# A minibinder against a bacterial FkbM methyltransferase domain

The surface covered on this bacterial FkbM domain-containing protein ran from an N-terminal helix and loop, along an exposed strand edge, to a largely hydrophobic helix and the strands and loops beside it. The binder, a 67-residue miniprotein, met it with a two-stranded hairpin and three helices. All structures and effects on binding described here came from a predictive model, not from experiments.

Target sequence: MSFENIKINDDTYRIDCKKVILEGNTYFIPQYAIHRPAVKNFLKGQLYEPLTHKFVNEYCGQFRGSIIHAGTFFGDMIPSFSSSVNGKVFAFEPVLENFILAKLCIEENDLTNVIIQNSALSDSIGNFKINTIDKRGNHSGGGSTIGDSGLICPTMTIDSLNLEDTVLIQLDVEGHEMFALKGALETISRCRPVVAIEDNEEKCSKFMRGNQYTQVGRIPGLSIWAPVENQVMQVFITKFLEAQ

Starting binder: MKLEKSGDYVRVEITARDFLKIQKEQFSYNGISQEAFDKFLKKFVDKNPSFLEVVQSVYAFRVEFLK

Backbone model:
């Protein structure tokens, strides 16, 4: 059965955005989330968290493989990550409007090594309820409001990807890093990647240490973890941080 | 999907059909067969679902298949 044979309502979902060209890449900046720091920076013609871009570029120049990138928002990190790796960028964004803008970013820049999924990373395959609207009716980004008919979003695990070449797992998924990590145990054990996470709490640190990782340092927004047995990675990260 | 431009401002318009095309690509990547996708599409015959109803049905179907 083809799509043309199905009777479907013709209403449209609309996303208002602003086209911005920055450092040779085109982005579609969400008008629904103008208060978010990444949006403010792009409206000023500046990358958000520029040390993340620099770190990933230099790291992937020395350590070959693929990246897992969770929490893409409108795709502000995607073009940089795509150009930095010799493998693929496996990207994840559960919020539909964010996913659509990130997908447009990937397509407009012809980023052929990026695979993006409209899903959240978690410790199991299932569903997740999120509310993207605050009490005033504005898009809350990562905020949540409990309601009777919350929107579902699918979840999956990093381990379900069965990747053998993961060199970096970068997680920026406000409050869900621990669940994403639990779903990555096999990948972390097999690939021993650097893990960069937004870790505001001790639980993620305990998980990483329990898997024989050490926190080498931080950059704005991310704690950087390397396997205890990999001195080359640890020295690289230390030198990178000292040069900043 | 349709992009309506006014200077640097863009309005992205997405129909339920656009969303289904995007999700078909996701299904293929996740190993969901064409037959399973076609069977899923039959759920919309004569229902005229809203955009949101289509989105939620697709998300529920993905989870059911991947379990």
């Amino acid at each position: 059965m083809s799509f043309e044979n199905i009777k479907i309502n013709d209403d449209t979902y609309r996303i208002d955005c602003k086209k911005v060209i920055l450092e040779g890449n085109t982005y579609f900046i969400p008008q629904y989330a103008i208060h978010r720091p990444a949006v403010k920076n792009f409206l000023k013609g500046q990358l958000y968290e520029p040390l993340t871009h620099k770190f990933v570029n230099e790291y992937c120049g020395q350590f070959r493989g693929s990246i897992i990138h969770a929490g893409t928002f409108f795709g502000d990190m995607i073009p940089s990550f795509s150009s930095s790796v010799n493998g693929k960028v496996f990207a994840f964004e559960p919020v539909l409007e964010n996913f659509i803008l990130a997908k447009l970013c990937i397509e407009e820049n012809d980023l052929t090594n990026v695979i993006i999924q409209n899903s959240a990373l978690s410790d199991s395959i299932g569903n997740f309820k999120i509310n993207t609207i605050d009490k005033r009716g504005n898009h809350s980004g990562g905020g949540s409001t409990i309601g009777d008919s919350g929107l579902i979003c699918p979840t999956m695990t990093i381990d379900s990807l069965n990747l053998e070449d993961t060199v970096l797992i970068q997680l920026d998924v406000e409050g869900h890093e621990m669940f994403a990590l639990k779903g990555a145990l096999e990948t972390i054990s097999r690939c021993r990647p650097v893990v960069a996470i937004e870790d505001n709490e001790e639980k993620c640190s305990k998980f990483m240490r329990g898997n024989q990782y050490t926190q080498v340092g931080r950059i704005p927004g991310l704690s950087i973890w390397a396997p205890v047995e990999n001195q080359v990675m640890q020295v690289f990260i230390t030198k990178f941080l000292e040069a900043q | 999907m349709k992009l309506e431009k006014s200077g640097d401002y863009v309005r992205v318009e997405i129909t339920a059909r656009d969303f289904l095309k995007i999700q078909k690509e996701q299904f293929s990547y996740n190993g969901i067969s064409q037959e399973a996708f076609d069977k899923f599409l039959k759920k919309f015959v004569d229902k005229n679902p809203s955009f949101l109803e289509v989105v939620q049905s697709v998300y529920a179907f993905r989870v059911e298949f991947l379990k």

Substitutions always refer to the binder. Each trial was built on, and compared with, the working design, meaning the best one up to that point.

## Helix 3 and the loop before it

In trial 1, p.Leu41Ile + p.Phe51Leu + p.Leu52Ala made predicted binding much weaker. Leu41 in helix 2 had packed against target Phe3 and Ile6, whereas isoleucine found no steady partner. Phe51 in helix 3 had rested on target Tyr13 and Leu96, but leucine only grazed Asp11 and Tyr13. Position 52 had no stable contact either way, so thinner hydrophobic packing at the other sites was the likely cost.

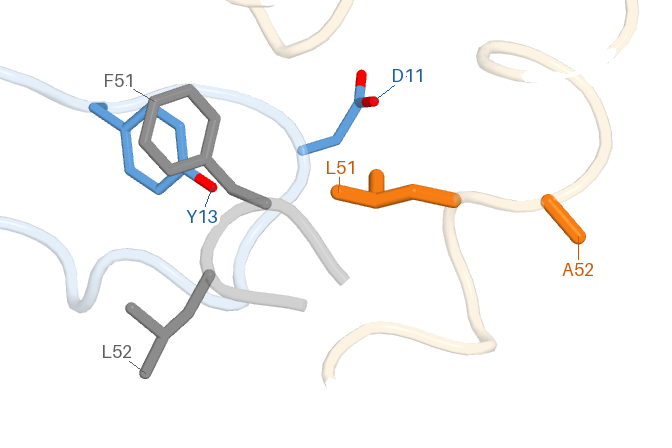
Substitutions p.Phe51Leu + p.Leu52Ala near target Asp11 and Tyr13, with the old binder laid onto the new pose (old side chains gray, new ones orange, target residues blue). In every panel, a dashed line is a polar contact in that particular model; the discussion ignores those that don't recur across predictions.

Trial 2, p.Asp8Asn + p.Phe19Tyr + p.Asn48Pro, left predicted binding essentially unchanged. Asn8 preserved the hairpin's contacts with target Lys18 and Lys19. Tyr19 in helix 1 added packing on target Phe99 and a hydrogen bond to Asn118. Pro48, which cannot donate a hydrogen bond, exchanged the one to target Asn9 for contact with Ile8. The set was not kept.

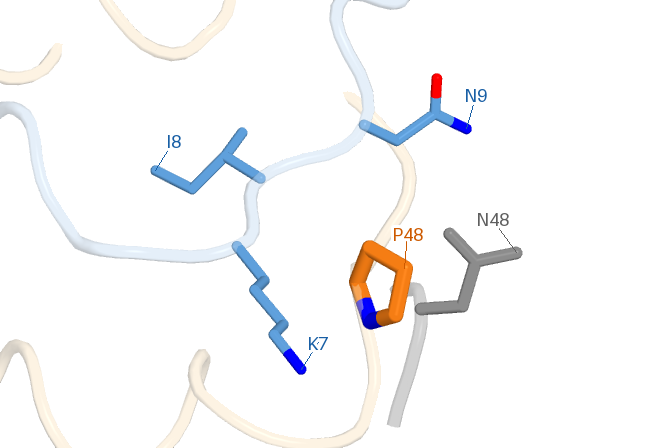
Substitution p.Asn48Pro beside target Lys7, Ile8 and Asn9.

With p.Tyr29Leu + p.Asn48Thr + p.Phe51Trp, trial 3 ranked about level and was set aside. Leu29 still covered target Ile115 and also reached Gln117, while Thr48 lost the hydrogen bond to target Asn9. Trp51 retained target Tyr13 and Leu96 and added Thr12, suggesting room for a larger aromatic ring.

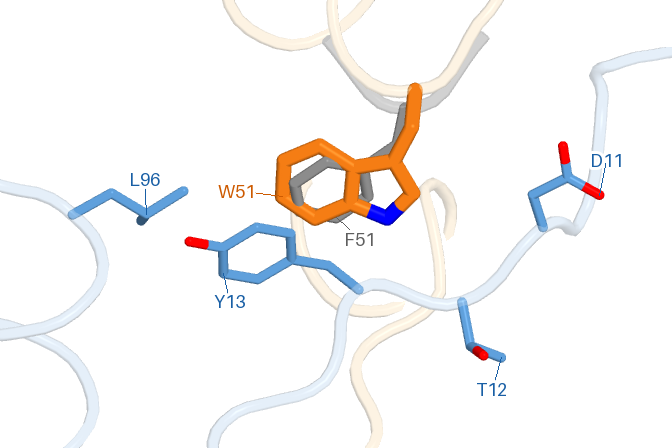
Substitution p.Phe51Trp among target Asp11, Thr12, Tyr13 and Leu96.

The predicted effect of p.Lys21Tyr + p.Asn48Pro + p.Tyr59His in trial 4 was neutral, so the starting design stayed. Tyr21 remained on target Phe3 and gained a hydrogen bond to Glu4, and Pro48 behaved as before. The smaller His59 in helix 3 held on to target Asn118 and Pro154 but no longer packed against Ile152 or Cys153.

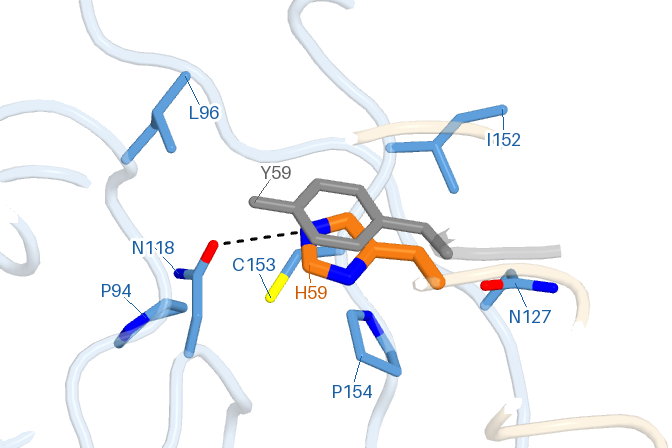
Substitution p.Tyr59His with target Asn118, Ile152, Cys153 and Pro154.

## The paired strand and helix 1

Computed binding went down sharply in trial 5, p.Ile14Asn + p.Gln23Tyr + p.Ser50Arg. Ile14, on the binder's second strand, had combined a backbone hydrogen bond to target Tyr13 with packing on Tyr13, Ile15 and Ile100. Asparagine kept only the backbone bond. Tyr23 gained contacts with target Asn118 and Pro154, and Arg50 with Ile8, but these apparently could not offset a polar group in a hydrophobic site.

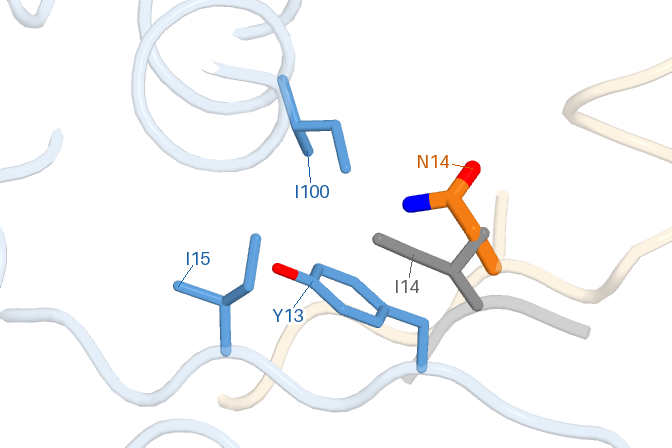
Substitution p.Ile14Asn facing target Tyr13, Ile15 and Ile100.

Trial 6 combined p.Glu13Lys + p.Ile14Ala + p.Leu20Gln and ranked far lower. Lys13 replaced a salt bridge to target Arg14 with a like-charge pairing. Ala14 was too short for the packing isoleucine had provided, and Gln20 lost leucine's hold on target Phe3. Any of these could have contributed.

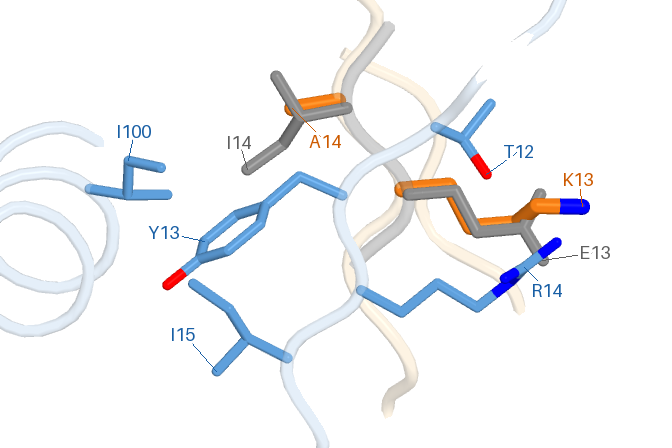
Substitutions p.Ile14Ala + p.Glu13Lys with target Tyr13, Arg14, Ile15 and Ile100.

For p.Gln23Phe + p.Asn30Asp + p.Phe51Leu, trial 7, predicted binding was reduced. Phe23 only brushed target Asn118, as glutamine had, and Asp30 maintained the hydrogen bond to target Gln117. Leu51 touched target Thr12 and Tyr13 but again missed Leu96, suggesting that this position needed an aromatic ring's reach.

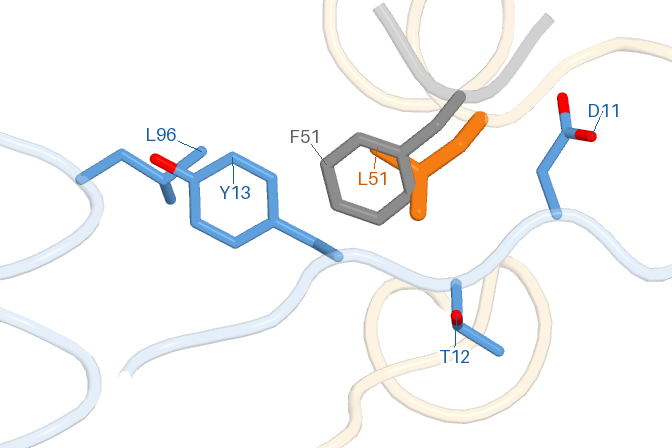
Substitution p.Phe51Leu near target Asp11, Thr12, Tyr13 and Leu96.

## The binder's loops

Predicted binding improved in trial 8 with p.Val45Lys + p.Asn48Gly + p.Tyr59His, which became the working design. In the loop after helix 2, Lys45 gave up valine's packing on target Met1, and Gly48 lost the hydrogen bond to target Asn9. His59 repeated its contacts from trial 4. Elsewhere, binder Met1, Phe19 and Leu52 gained packing on target Lys103, Phe99 and Tyr13, respectively. The substituted residues' contacts did not explain the gain, though glycine may have relaxed the loop.

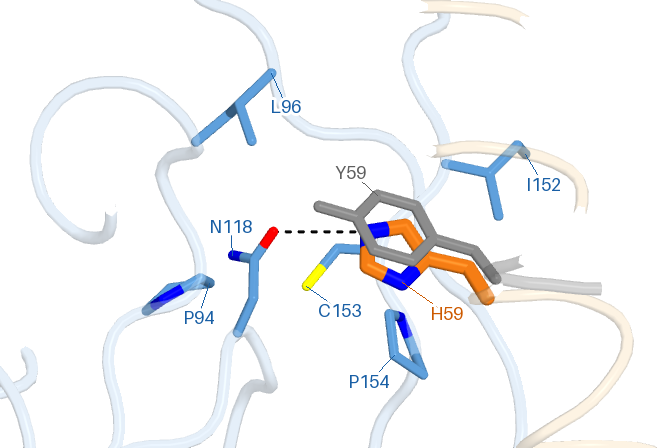
Substitution p.Tyr59His beside target Leu96, Asn118, Ile152 and Pro154.

Trial 9, p.Lys5Arg + p.Asp8Thr + p.Phe44Tyr, had a strongly negative predicted effect. Arg5 stayed near the like charge of target Lys19, and Thr8 preserved the hairpin contacts. Phe44 had packed on target Ile6 and Ile8; tyrosine lost Ile6 but gained a backbone hydrogen bond to Lys7. Binder Phe19 also left target Phe99. These modest shifts hardly accounted for so large a drop.

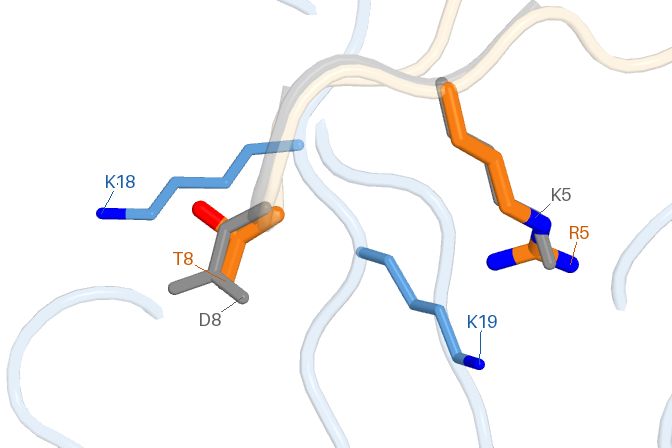
Substitutions p.Asp8Thr + p.Lys5Arg next to target Lys18 and Lys19.

## The target's N-terminal segment

In trial 10, p.Arg17Lys + p.Tyr29Asn + p.Pro49Leu ranked lower. Arg17 in helix 1 had hydrogen-bonded to the backbone of target Phe3 and Ile6 and formed a salt bridge with Asp10. Lysine merely packed on Phe3, probably because a single amine cannot bridge sites as a guanidinium group can. Asn29 lost tyrosine's packing on target Phe90 and Ile115, and Leu49 traded contact with target Ile8 for a backbone bond to Asn9.

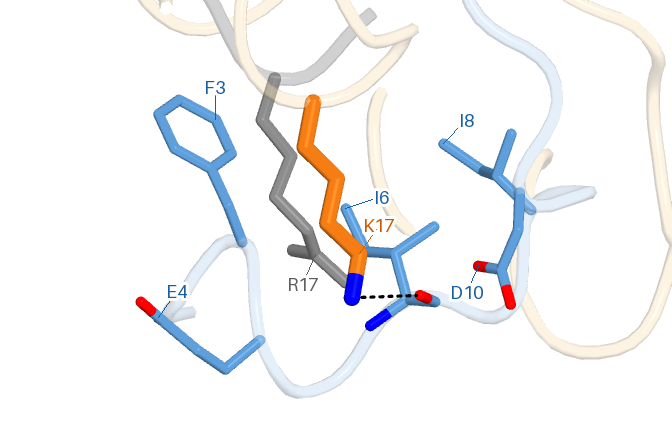
Substitution p.Arg17Lys with target Phe3, Glu4, Ile6, Ile8 and Asp10.

Predicted binding was far weaker for trial 11, p.Arg17Met + p.Phe19Leu + p.Lys67Ile. The variant could not be placed reliably on the target, so its contacts were unknown. Methionine could not have supplied Arg17's polar bonds, and leucine removed the ring that had rested on target Phe99. The terminal Lys67 had only skimmed target Ile125.

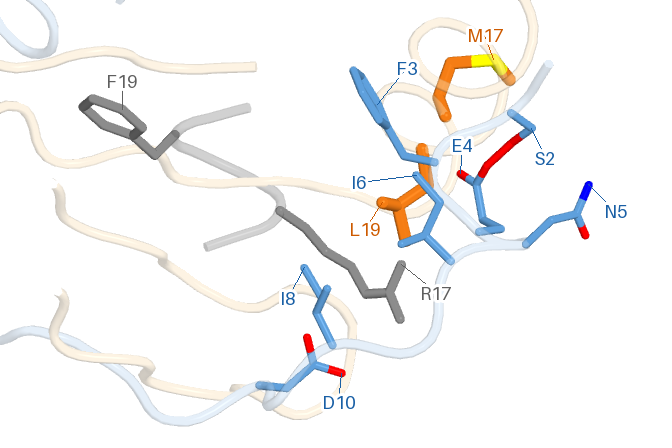
Substitutions p.Arg17Met + p.Phe19Leu, with the variant laid onto the earlier design's pose near target Phe3, Ile6, Ile8 and Asp10.

Computed binding went down with p.Thr15His + p.Ala16Asn + p.Asp46Trp in trial 12. Positions 15 and 16, at the entry to helix 1, went from glancing contacts to packing on target Thr12 and Asp11, respectively, and Asn16 added a backbone hydrogen bond. Trp46 found no steady partner. Binder Arg17 lost its bond to target Phe3, so the new contacts may have displaced a more useful one.

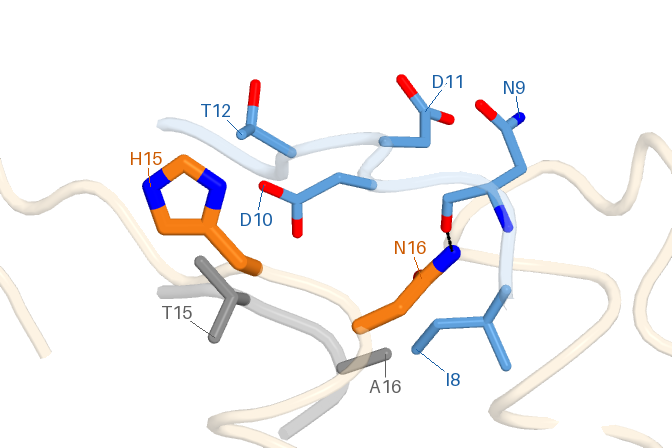
Substitutions p.Thr15His + p.Ala16Asn along the target segment from Ile8 to Thr12.

Trial 13, p.Ile14Thr + p.Phe44Asn + p.Arg62Tyr, greatly reduced predicted binding. Thr14 kept the backbone pairing but not the packing on target Tyr13 and Ile100, and Asn44 lost target Ile6 and Ile8. Tyr62 in helix 3 exchanged a hydrogen bond to target Ser119 for one to Gln117 and packed on Pro154. Making two hydrophobic anchors polar probably outweighed that addition.

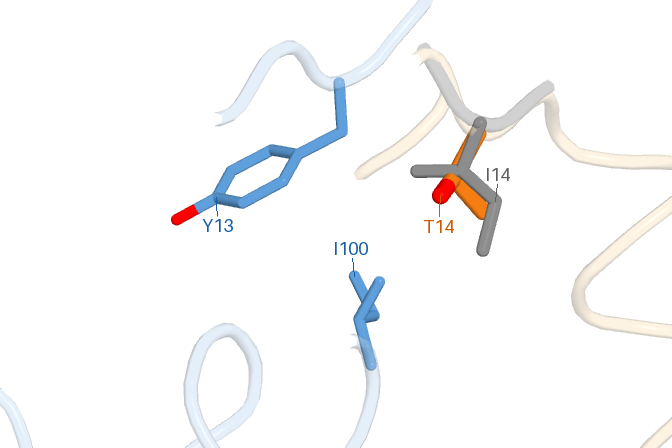
Substitution p.Ile14Thr with target Tyr13 and Ile100.

## The hairpin and the helical faces

The predicted effect of trial 14, p.Asp8Asn + p.Lys24Arg + p.Arg62Leu, was positive, and all three substitutions were carried forward. Asn8 and Arg24 reproduced their predecessors' contacts, with target Lys18 and Lys19 and with Phe3, respectively. Leu62 dropped the hydrogen bond to target Ser119 and packed on Pro154, while binder His59 gained a bond to the backbone of target Ile152. A nonpolar partner may have suited the proline ring, although no substitution was tested alone.

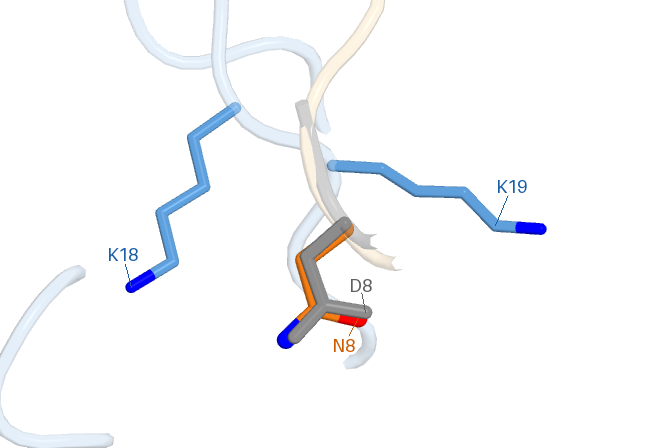
Substitution p.Asp8Asn beside target Lys18 and Lys19.

With p.Pro49Leu + p.Leu52Asp + p.Gln56Asp, trial 15 gave weaker predicted binding. Leu49 again formed a backbone bond to target Asn9. Leu52 had lightly touched target Leu96, and Gln56 target Leu151 and Ile152, but neither aspartate made steady contact. Binder Val55 also came off target Leu96, consistent with negative charge being poorly suited to this hydrophobic patch.

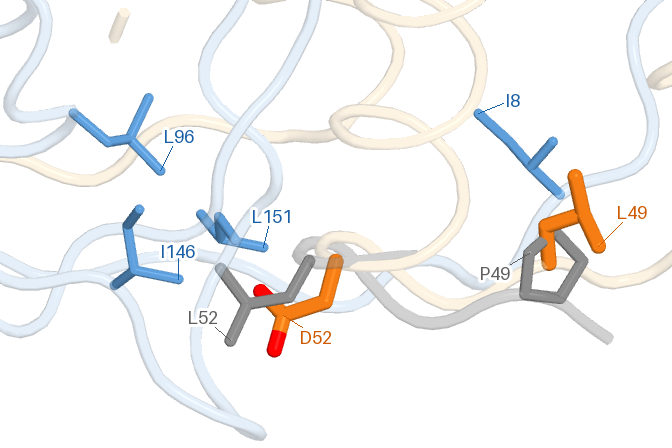
Substitutions p.Pro49Leu + p.Leu52Asp near target Ile8, Leu96, Ile146 and Leu151.

Trial 16, p.Ile14Phe + p.Ala16Leu + p.Leu52Glu, ranked much lower. Phe14 retained the backbone bond and target Ile100 but stopped packing on Tyr13, suggesting that shape mattered as well as hydrophobicity. Leu16 packed on target Ile8, which alanine had only grazed, while binder Arg17 lost its packing on target Phe3. Glu52 brought a charge to the edge of target Leu151.

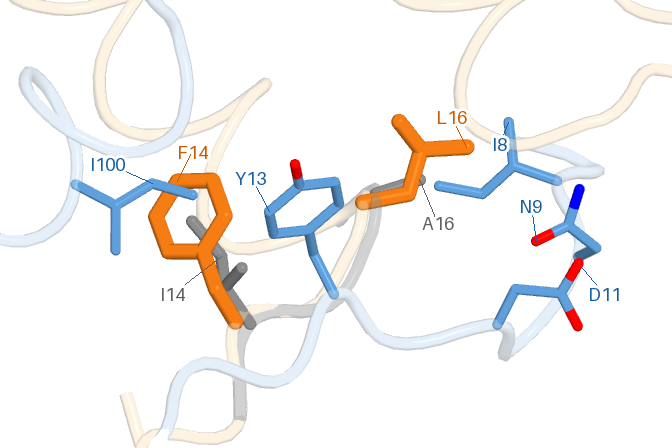
Substitutions p.Ile14Phe + p.Ala16Leu with target Ile8, Asn9, Asp11, Tyr13 and Ile100.

## What the predictions favored

The best design came from trial 14. It carried p.Asp8Asn + p.Lys24Arg + p.Val45Lys + p.Asn48Gly + p.Tyr59His + p.Arg62Leu, ranked higher than the start and had a confidently predicted interface.

Final binder: MKLEKSGNYVRVEITARDFLKIQREQFSYNGISQEAFDKFLKKFKDKGPSFLEVVQSVHAFLVEFLK

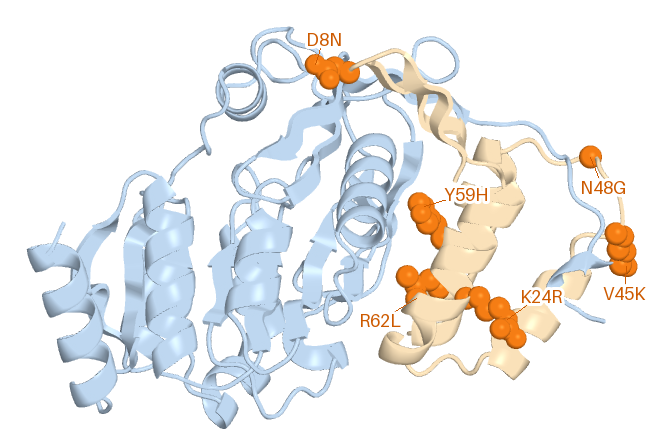
The whole final complex, with the target pale blue, the binder pale orange and side chains differing from the start as orange spheres.

Because substitutions came in groups, preferences at single positions remained inferences. The predictions favored a binder strand paired with the target's strand edge, with Glu13 opposite target Arg14 and Ile14 against target Tyr13 and Ile100. Every variant that replaced Ile14, whether with a smaller, polar or aromatic residue, ranked far lower.

The target's N-terminal segment appeared to want Arg17 for backbone hydrogen bonds, and hydrophobic Leu20, Leu41 and Phe44 around its Phe3, Ile6 and Ile8. Aromatic rings suited binder positions 19 and 51, and the best design placed His59 and Leu62 against target Pro154. Binder position 48 tolerated several residues. The predictions argued against polar replacements for the hydrophobic anchors, larger side chains at binder position 16, and acidic residues at binder positions 52 and 56.